# Side chains at the interface of a minibinder and a tRNA deaminase

Our target was tRNA-specific adenosine deaminase 2 from the nematode order Rhabditida. The site combined helices and loops from the body of the protein with a helix near its C-terminus, and the binder was a 75-residue protein with three helices.

Target sequence: MLTGSDLDFFNLCFKLAETAYKAQEVPVGCVIVTNEVVIGTGFNQVNRTKNPTRHAEFVAIAEANEWCTLHNENFIETMKRATFYVNLEPCIMCASALYQLRIKRLIFGAKNPRFGGIYSVVSNADFGHDHEIEITSEIEKDRCISLLRTFYDRENTFAPEEKRKSKKKFQIELVCRRF

Starting binder: GRLKRELAEFLQMFYDLYKDDNDEDAVQIKFVISRAKDKIRRAKDDAEARRLFERFARVIIKVLRKIEETDKANQ

The two are predicted to dock like this:
């Protein structure tokens, strides 16, 4: 069930996403909360750091780990009680991390049709995670989608990869038919 | 057993198709392949390894299809 605090924390998440946008990053923000306290924040830093793992969620998790150290809190137990706020459905990699950390709640805005690891592309059932996260999706969906579309329009992505990926998909399907 | 090794080697071959790619698509695909290899390595017998391989092959195909679909939608 969403609370007024949830909406406040989600708004902070959206402001972090706007910061990423201004920094010419994919506009994704993340806020981590436990016991009504923000313990980690992050926004996408993949381009700036040239590190493909610097998604907003991982940046926020690293900050939360530091928060736990400074406050003499157990990181793993803290994550089990944590709520994550993300304006975009976590990618497959980030979603797997959230399940492995056994977080309590995830609140996200826009679905991620290309990489969504919660609902859109793969799910808990597909990956066989042994933990269930309390999910609330599509919070302020239109606002979140608008920011992402504005980013895509500015970046003007080219698509030479379709033929390469189709070839790789075909090879995998051939293996599936053998088994 | 022997099947577990053969399946892991086959998945490594697909991983290597992306080994020099660092774009977002490649990162997600390589992650899924790596998880599949890990699960198969830990399988108790060849029957479980085969079931895991089939499951993850379907996941990889889902990912590739979604990338293709979104590329077409974005033009």
């Amino acid at each position: 069930m969403l609370t007024g605090s949830d909406l406040d924390f989600f708004n902070l998440c959206f402001k972090l996403a706007e910061t990423a946008y201004k920094a010419q990053e994919v506009p994704v923000g993340c806020v981590i909360v436990t016991n009504e306290v923000v313990i980690g924040t992050g926004f996408n830093q993949v381009n700036r750091t040239k590190n493909p793992t610097r998604h907003a969620e991982f940046v926020a998790i690293a900050e939360a780990n530091e928060w736990c150290t400074l406050h003499n809190e157990n990181f793993i137990e803290t994550m089990k009680r944590a709520t994550f706020y993300v304006n975009l459905e976590p990618c497959i990699m980030c979603a797997s991390a959230l399940y492995q950390l056994r977080i309590k709640r995830l609140i996200f805005g826009a679905k991620n049709p290309r990489f969504g690891g919660i609902y859109s592309v793969v799910s808990n059932a597909d990956f066989g995670h042994d933990h269930e996260i309390e999910i609330t999706s599509e919070i302020e969906k239109d606002r979140c989608i608008s920011l992402l579309r504005t980013f895509y329009d500015r970046e003007n992505t080219f698509a030479p990869e379709e033929k390469r990926k189709s070839k790789k998909k075909f090879q995998i399907e051939l293996v599936c038919r053998r088994f | 057993g022997r099947l577990k090794r053969e399946l892991a080697e086959f998945l490594q071959m697909f991983y290597d198709l992306y080994k020099d790619d660092n774009d977002e698509d490649a990162v997600q695909i390589k992650f899924v392949i790596s998880r599949a290899k890990d699960k198969i390595r830990r399988a108790k017998d060849d029957a479980e390894a085969r079931r895991l391989f089939e499951r993850f092959a379907r996941v990889i195909i889902k990912v590739l299809r979604k990338i293709e679909e979104t590329d077409k939608a974005n033009q």

All structures here were predicted, and every effect came from comparing computed interfaces, with nothing measured. We judged each variant against the parent, meaning the best design up to that point. Mutations always refer to the binder.

## F53V and V63Y

We began in helix 3, where Phe53 rested against target Phe179 and Val63 only grazed target Ile92, Val121 and Val122. With F53V and V63Y, predicted binding was weaker. The binder could not be placed reliably, so we had no contacts to explain why.

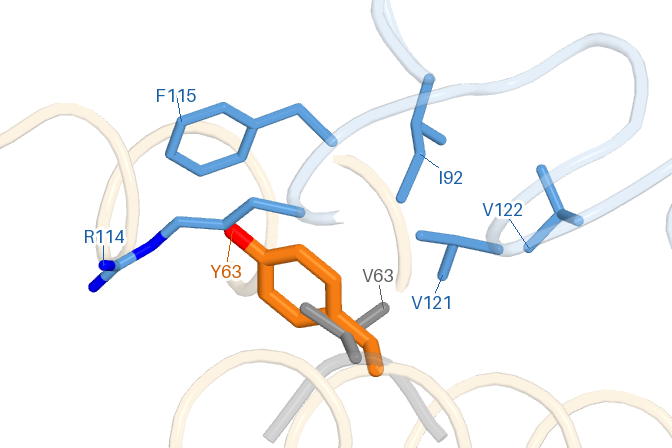
V63Y near target Ile92, Val121 and Val122, with the old side chain gray, the new one orange and target residues blue. Dashes in these pictures mark polar contacts in a single prediction; the discussion ignores those that don't recur across predictions.

## E24N and R35K

In helix 2, E24N replaced a glutamate that hydrogen-bonded to target His55 and touched Phe115, while R35K replaced an arginine lying against target Phe127. This variant ranked lower. Its pose was uncertain, and neither mutation could be singled out.

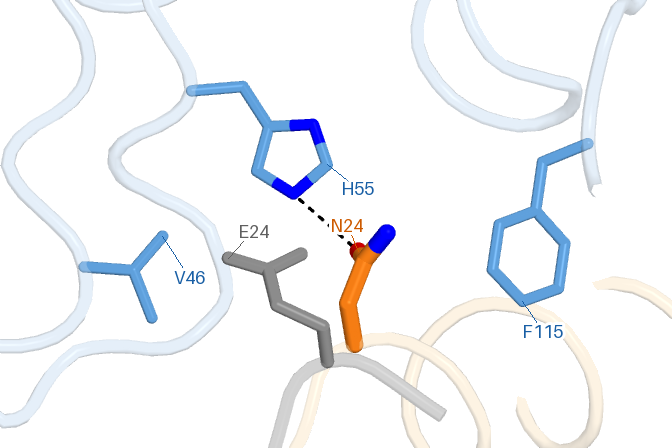
E24N with target Val46, His55 and Phe115.

## F53V and K62Y

Here F53V again removed the ring beside target Phe179, and K62Y removed a lysine salt-bridged to target Asp126. The modelled interaction got weaker. Losing both a ring contact and a charge pair was a plausible cause, though no dependable pose backed it up.

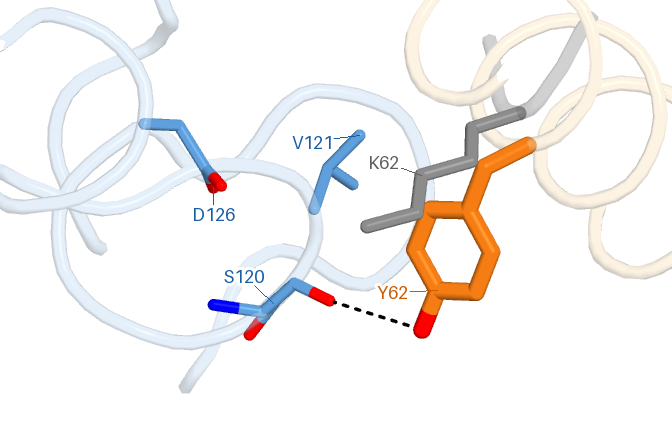
K62Y with target Ser120, Val121 and Asp126.

## F14L and R35Y

F14L changed a helix 1 residue that touched target Gln171 and Val175, and R35Y changed the arginine on target Phe127. Predicted binding was far stronger, and this variant became the parent.

Leu14 now met target Ile172. Tyr35 kept the contact with target Phe127 and added both packing and a hydrogen bond with His129. A ring tipped with a hydroxyl probably suited those aromatic neighbors, although the leucine may have contributed too.

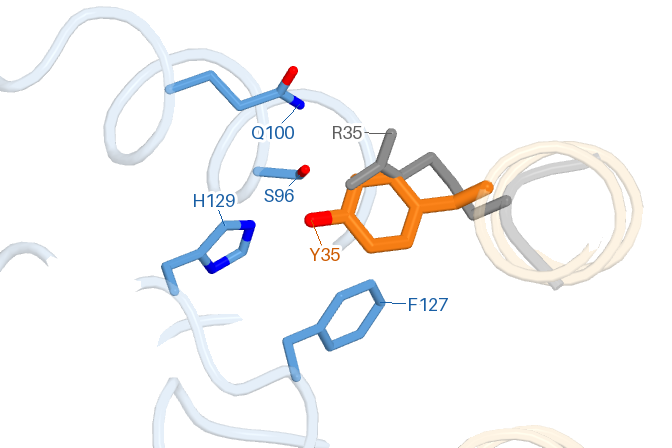
R35Y with target Ser96, Gln100, Phe127 and His129.

## F31I and R50Y

Binder Phe31 sat in helix 2 among target Ile92, Met93, Ser96 and Phe127, whereas Arg50 in helix 3 merely brushed target Phe179. The variant carrying F31I and R50Y ranked far lower. Ile31 reached only target Met93, and Tyr50 stayed marginal, which suggested that the loss came from underfilling a largely hydrophobic patch.

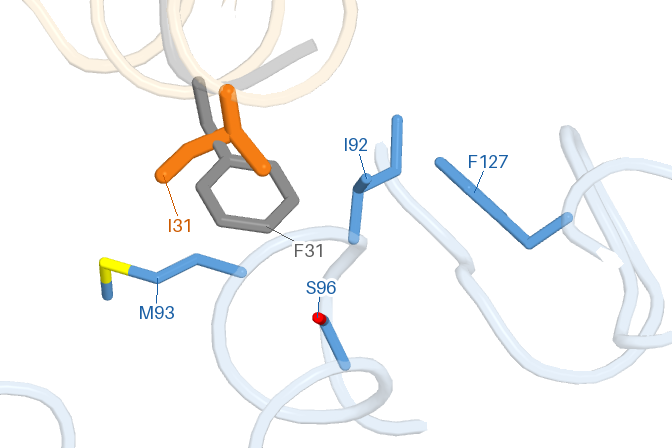
F31I with target Ile92, Met93, Ser96 and Phe127.

## F31A and K66Y

F31A cut the same phenylalanine down to a methyl group, while K66Y replaced a helix 3 lysine lying along target Pro113 and Val121. Together they were expected to reduce affinity sharply. No trustworthy pose emerged, though the result fitted a need for bulk at binder position 31.

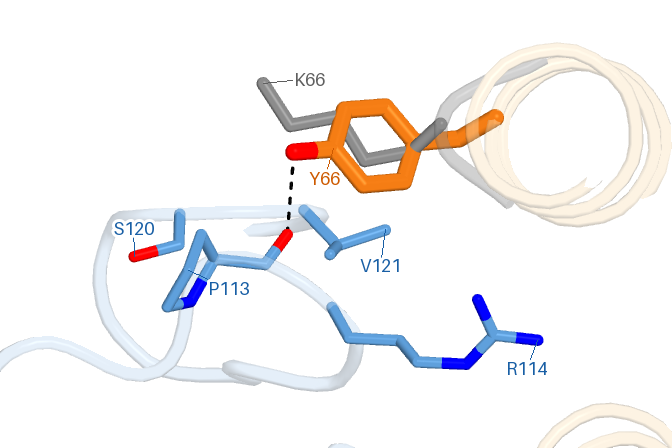
K66Y with target Pro113, Arg114, Ser120 and Val121.

## F10A and I61R

Next came F10A in helix 1 and I61R in helix 3. Phe10 had touched target Val175 and Phe179, and Ile61 had touched target Glu173 and Cys176. The modelled interaction got stronger, and both mutations were carried forward.

Arg61 formed a salt bridge with target Glu173, giving that acid a complementary partner. Ala10 still reached target Phe179, now joined by binder Leu3 and Glu6. The charge pair may have helped, as may a resettling of helix 1 around the smaller side chain.

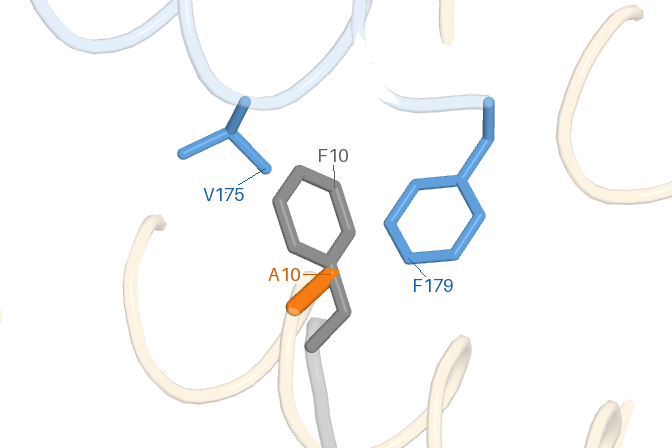
F10A with target Val175 and Phe179.

## D25L and Y35K

D25L replaced a helix 2 aspartate that paired with target Arg114 and Lys165 and touched Phe115. Y35K replaced the tyrosine beside target Phe127 and His129. Predicted binding was much weaker. Both target phenylalanines stayed in contact, but the salt bridges and the His129 interactions vanished, so nonpolar contact alone was apparently insufficient.

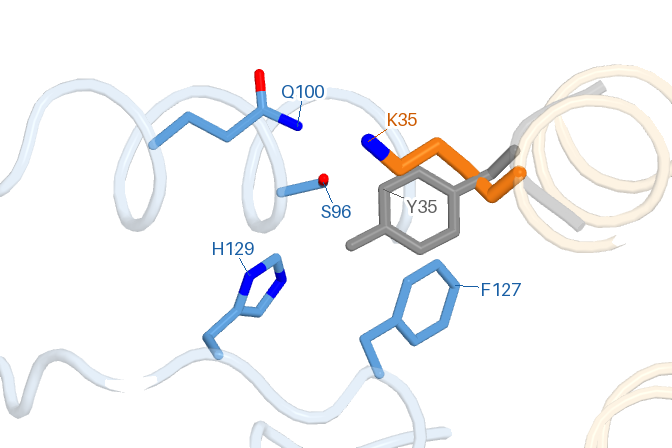
Y35K with target Ser96, Gln100, Phe127 and His129.

## E54D and D71T

In helix 3, Glu54 skimmed target Phe179, while Asp71 bridged to target Arg114 and Lys165 near the like-charged Glu162. With E54D and D71T, the design ranked lower. Asp54 made no lasting contact, and Thr71 offered target Arg114 only a hydrogen bond. The lost salt bridges probably outweighed any relief from repulsion.

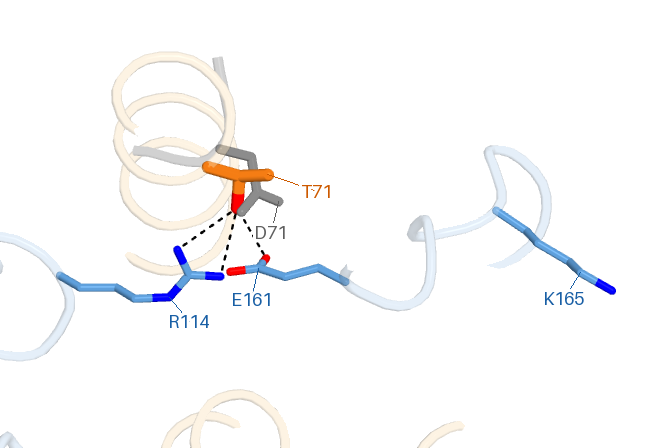
D71T with target Arg114, Glu161 and Lys165.

## F31V and Y35M

F31V and Y35M exchanged both helix 2 rings that touched target Phe127. The modelled interaction weakened. Val31 retained target Ile92 and Met93 but lost Ser96 and Phe127, while Met35 retained target Phe127 but lost His129. New hydrogen bonds elsewhere apparently could not make up for the rings.

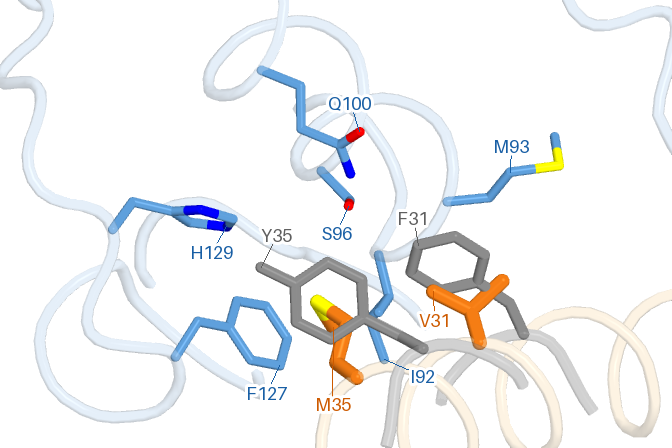
F31V and Y35M with target Ile92, Met93, Phe127 and His129.

## Y18F and R50K

Y18F removed the hydroxyl from a helix 1 ring resting on target Lys168 and Ile172. R50K replaced an arginine that, in this parent, hydrogen-bonded to the backbone of target Phe179. Predicted binding was essentially unchanged, and the parent stayed. Phe18 kept the same neighbors and Lys50 hardly reached the target, suggesting that neither the hydroxyl nor that hydrogen bond mattered much.

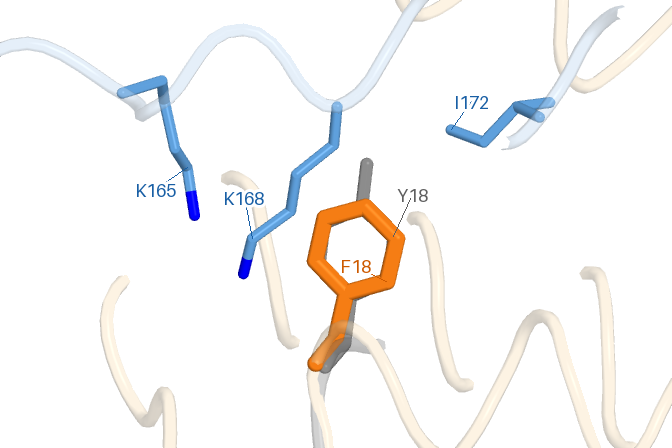
Y18F with target Lys165, Lys168 and Ile172.

## F53I and K66M

By now, binder Phe53 touched target Cys176 and Phe179, and binder Lys66 touched target Val121. F53I with K66M was expected to reduce affinity. Met66 added a contact with target Arg114, but Ile53 lost target Cys176, and helix 1 rearranged its contacts around target Phe179. As with valine earlier, a smaller, branched residue at binder position 53 may have been a poor substitute for the ring.

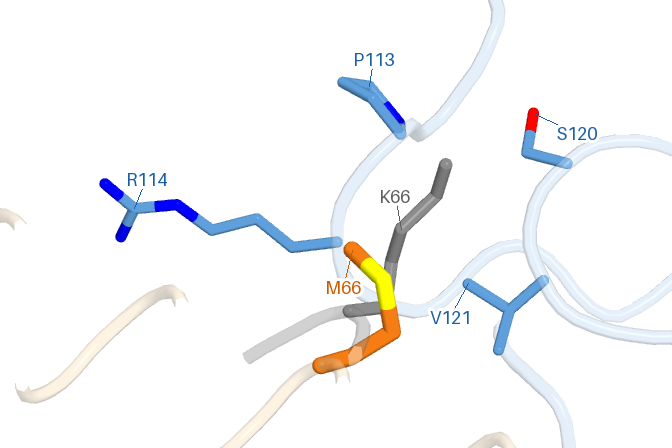
K66M with target Pro113, Arg114, Ser120 and Val121.

## L7H and R61P

L7H altered a helix 1 leucine against target Phe179, and R61P altered the arginine paired with target Glu173. The modelled interaction got far weaker. Neither new residue held a steady contact. Proline also lacks the backbone amide hydrogen that a helix uses, so it may have distorted helix 3.

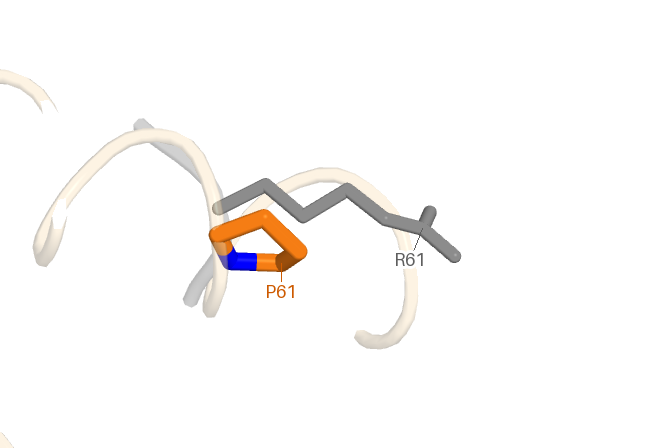
R61P, with the old binder laid onto the new pose and no target residue near enough to draw.

## L14Q and T70W

Binder Leu14 lay against target Ile172 and Val175. Thr70, in helix 3, touched target Pro113 and hydrogen-bonded to Arg114. Introducing L14Q and T70W gave a variant that ranked lower.

Gln14 turned to target Phe170 and the backbone of Gln171, while Trp70 leaned on target Arg114 without the hydrogen bond. Putting a polar residue on a hydrophobic surface probably hurt, though the bulky tryptophan could have shared the blame.

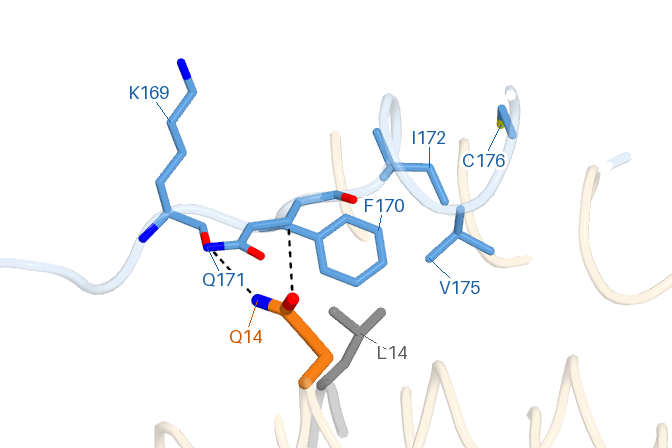
L14Q with target Phe170, Gln171, Ile172 and Val175.

## M13K and F56Y

M13K changed a helix 1 methionine at the edge of contact with target Arg178, and F56Y added a hydroxyl to a helix 3 ring on target Phe127. The pair was expected to enhance affinity, giving us a new parent.

Tyr56 preserved the packing and hydrogen-bonded to the backbone of target Phe127, while Lys13 made no stable contact. Binder Arg55 also settled against that phenylalanine, although Tyr35 lost its packing with target His129. The added hydrogen bond seemed the likeliest explanation, but F56Y was never tested alone.

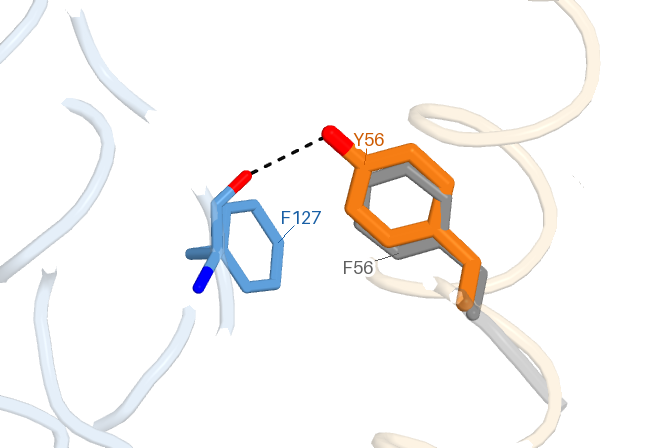
F56Y with target Phe127.

## Q28W and E68D

Gln28, in helix 2, touched target Cys91 and Phe115 and hydrogen-bonded to the backbone of Ile92 and Met93. Glu68, in helix 3, paired with target Lys169. After Q28W and E68D, predicted binding was far weaker. Asp68 kept its salt bridge, but Trp28 retained only target Phe115, pointing to the lost backbone bonds as the probable cause.

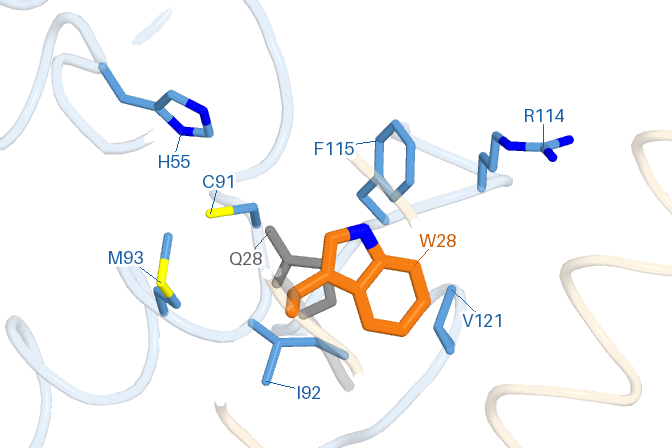
Q28W with target Cys91, Ile92, Met93 and Phe115.

## The resulting binder and what the target favored

The best design was the parent formed by M13K and F56Y, which also carried F14L, R35Y, F10A and I61R. It ranked far higher than the start, and its interface was predicted with confidence.

Final binder: GRLKRELAEALQKLYDLYKDDNDEDAVQIKFVISYAKDKIRRAKDDAEARRLFERYARVIRKVLRKIEETDKANQ

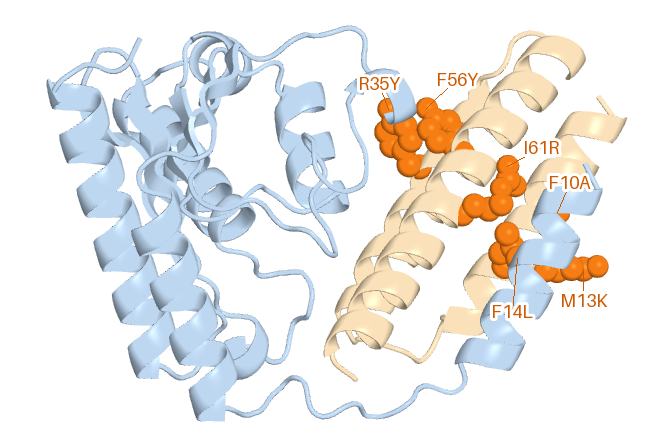
The final complex, with the target pale blue, the binder pale orange and side chains that differ from the start as orange spheres.

So what did this target want? Because mutations came in pairs, each preference remained an inference. At the center, the predictions favored binder Gln28 bonding to the backbone of target Ile92 and Met93, and binder Phe31 covering the adjoining hydrophobic patch. They also favored tyrosines at binder positions 35 and 56, around target Phe127.

Along the target's C-terminal stretch, they favored nonpolar contacts from binder Leu7, Leu14 and Phe53, with a small residue sufficient at 10 and either phenylalanine or tyrosine at 18. Complementary charges completed the interface: binder Asp25 and Asp71 at target Arg114, binder Lys62 at target Asp126, and binder Arg61 beside target Glu173.

The predictions argued against shrinking the binder's rings at 31, 35 or 53, putting a bulky ring at 28, making 7 or 14 polar, removing paired charges, or placing proline within helix 3.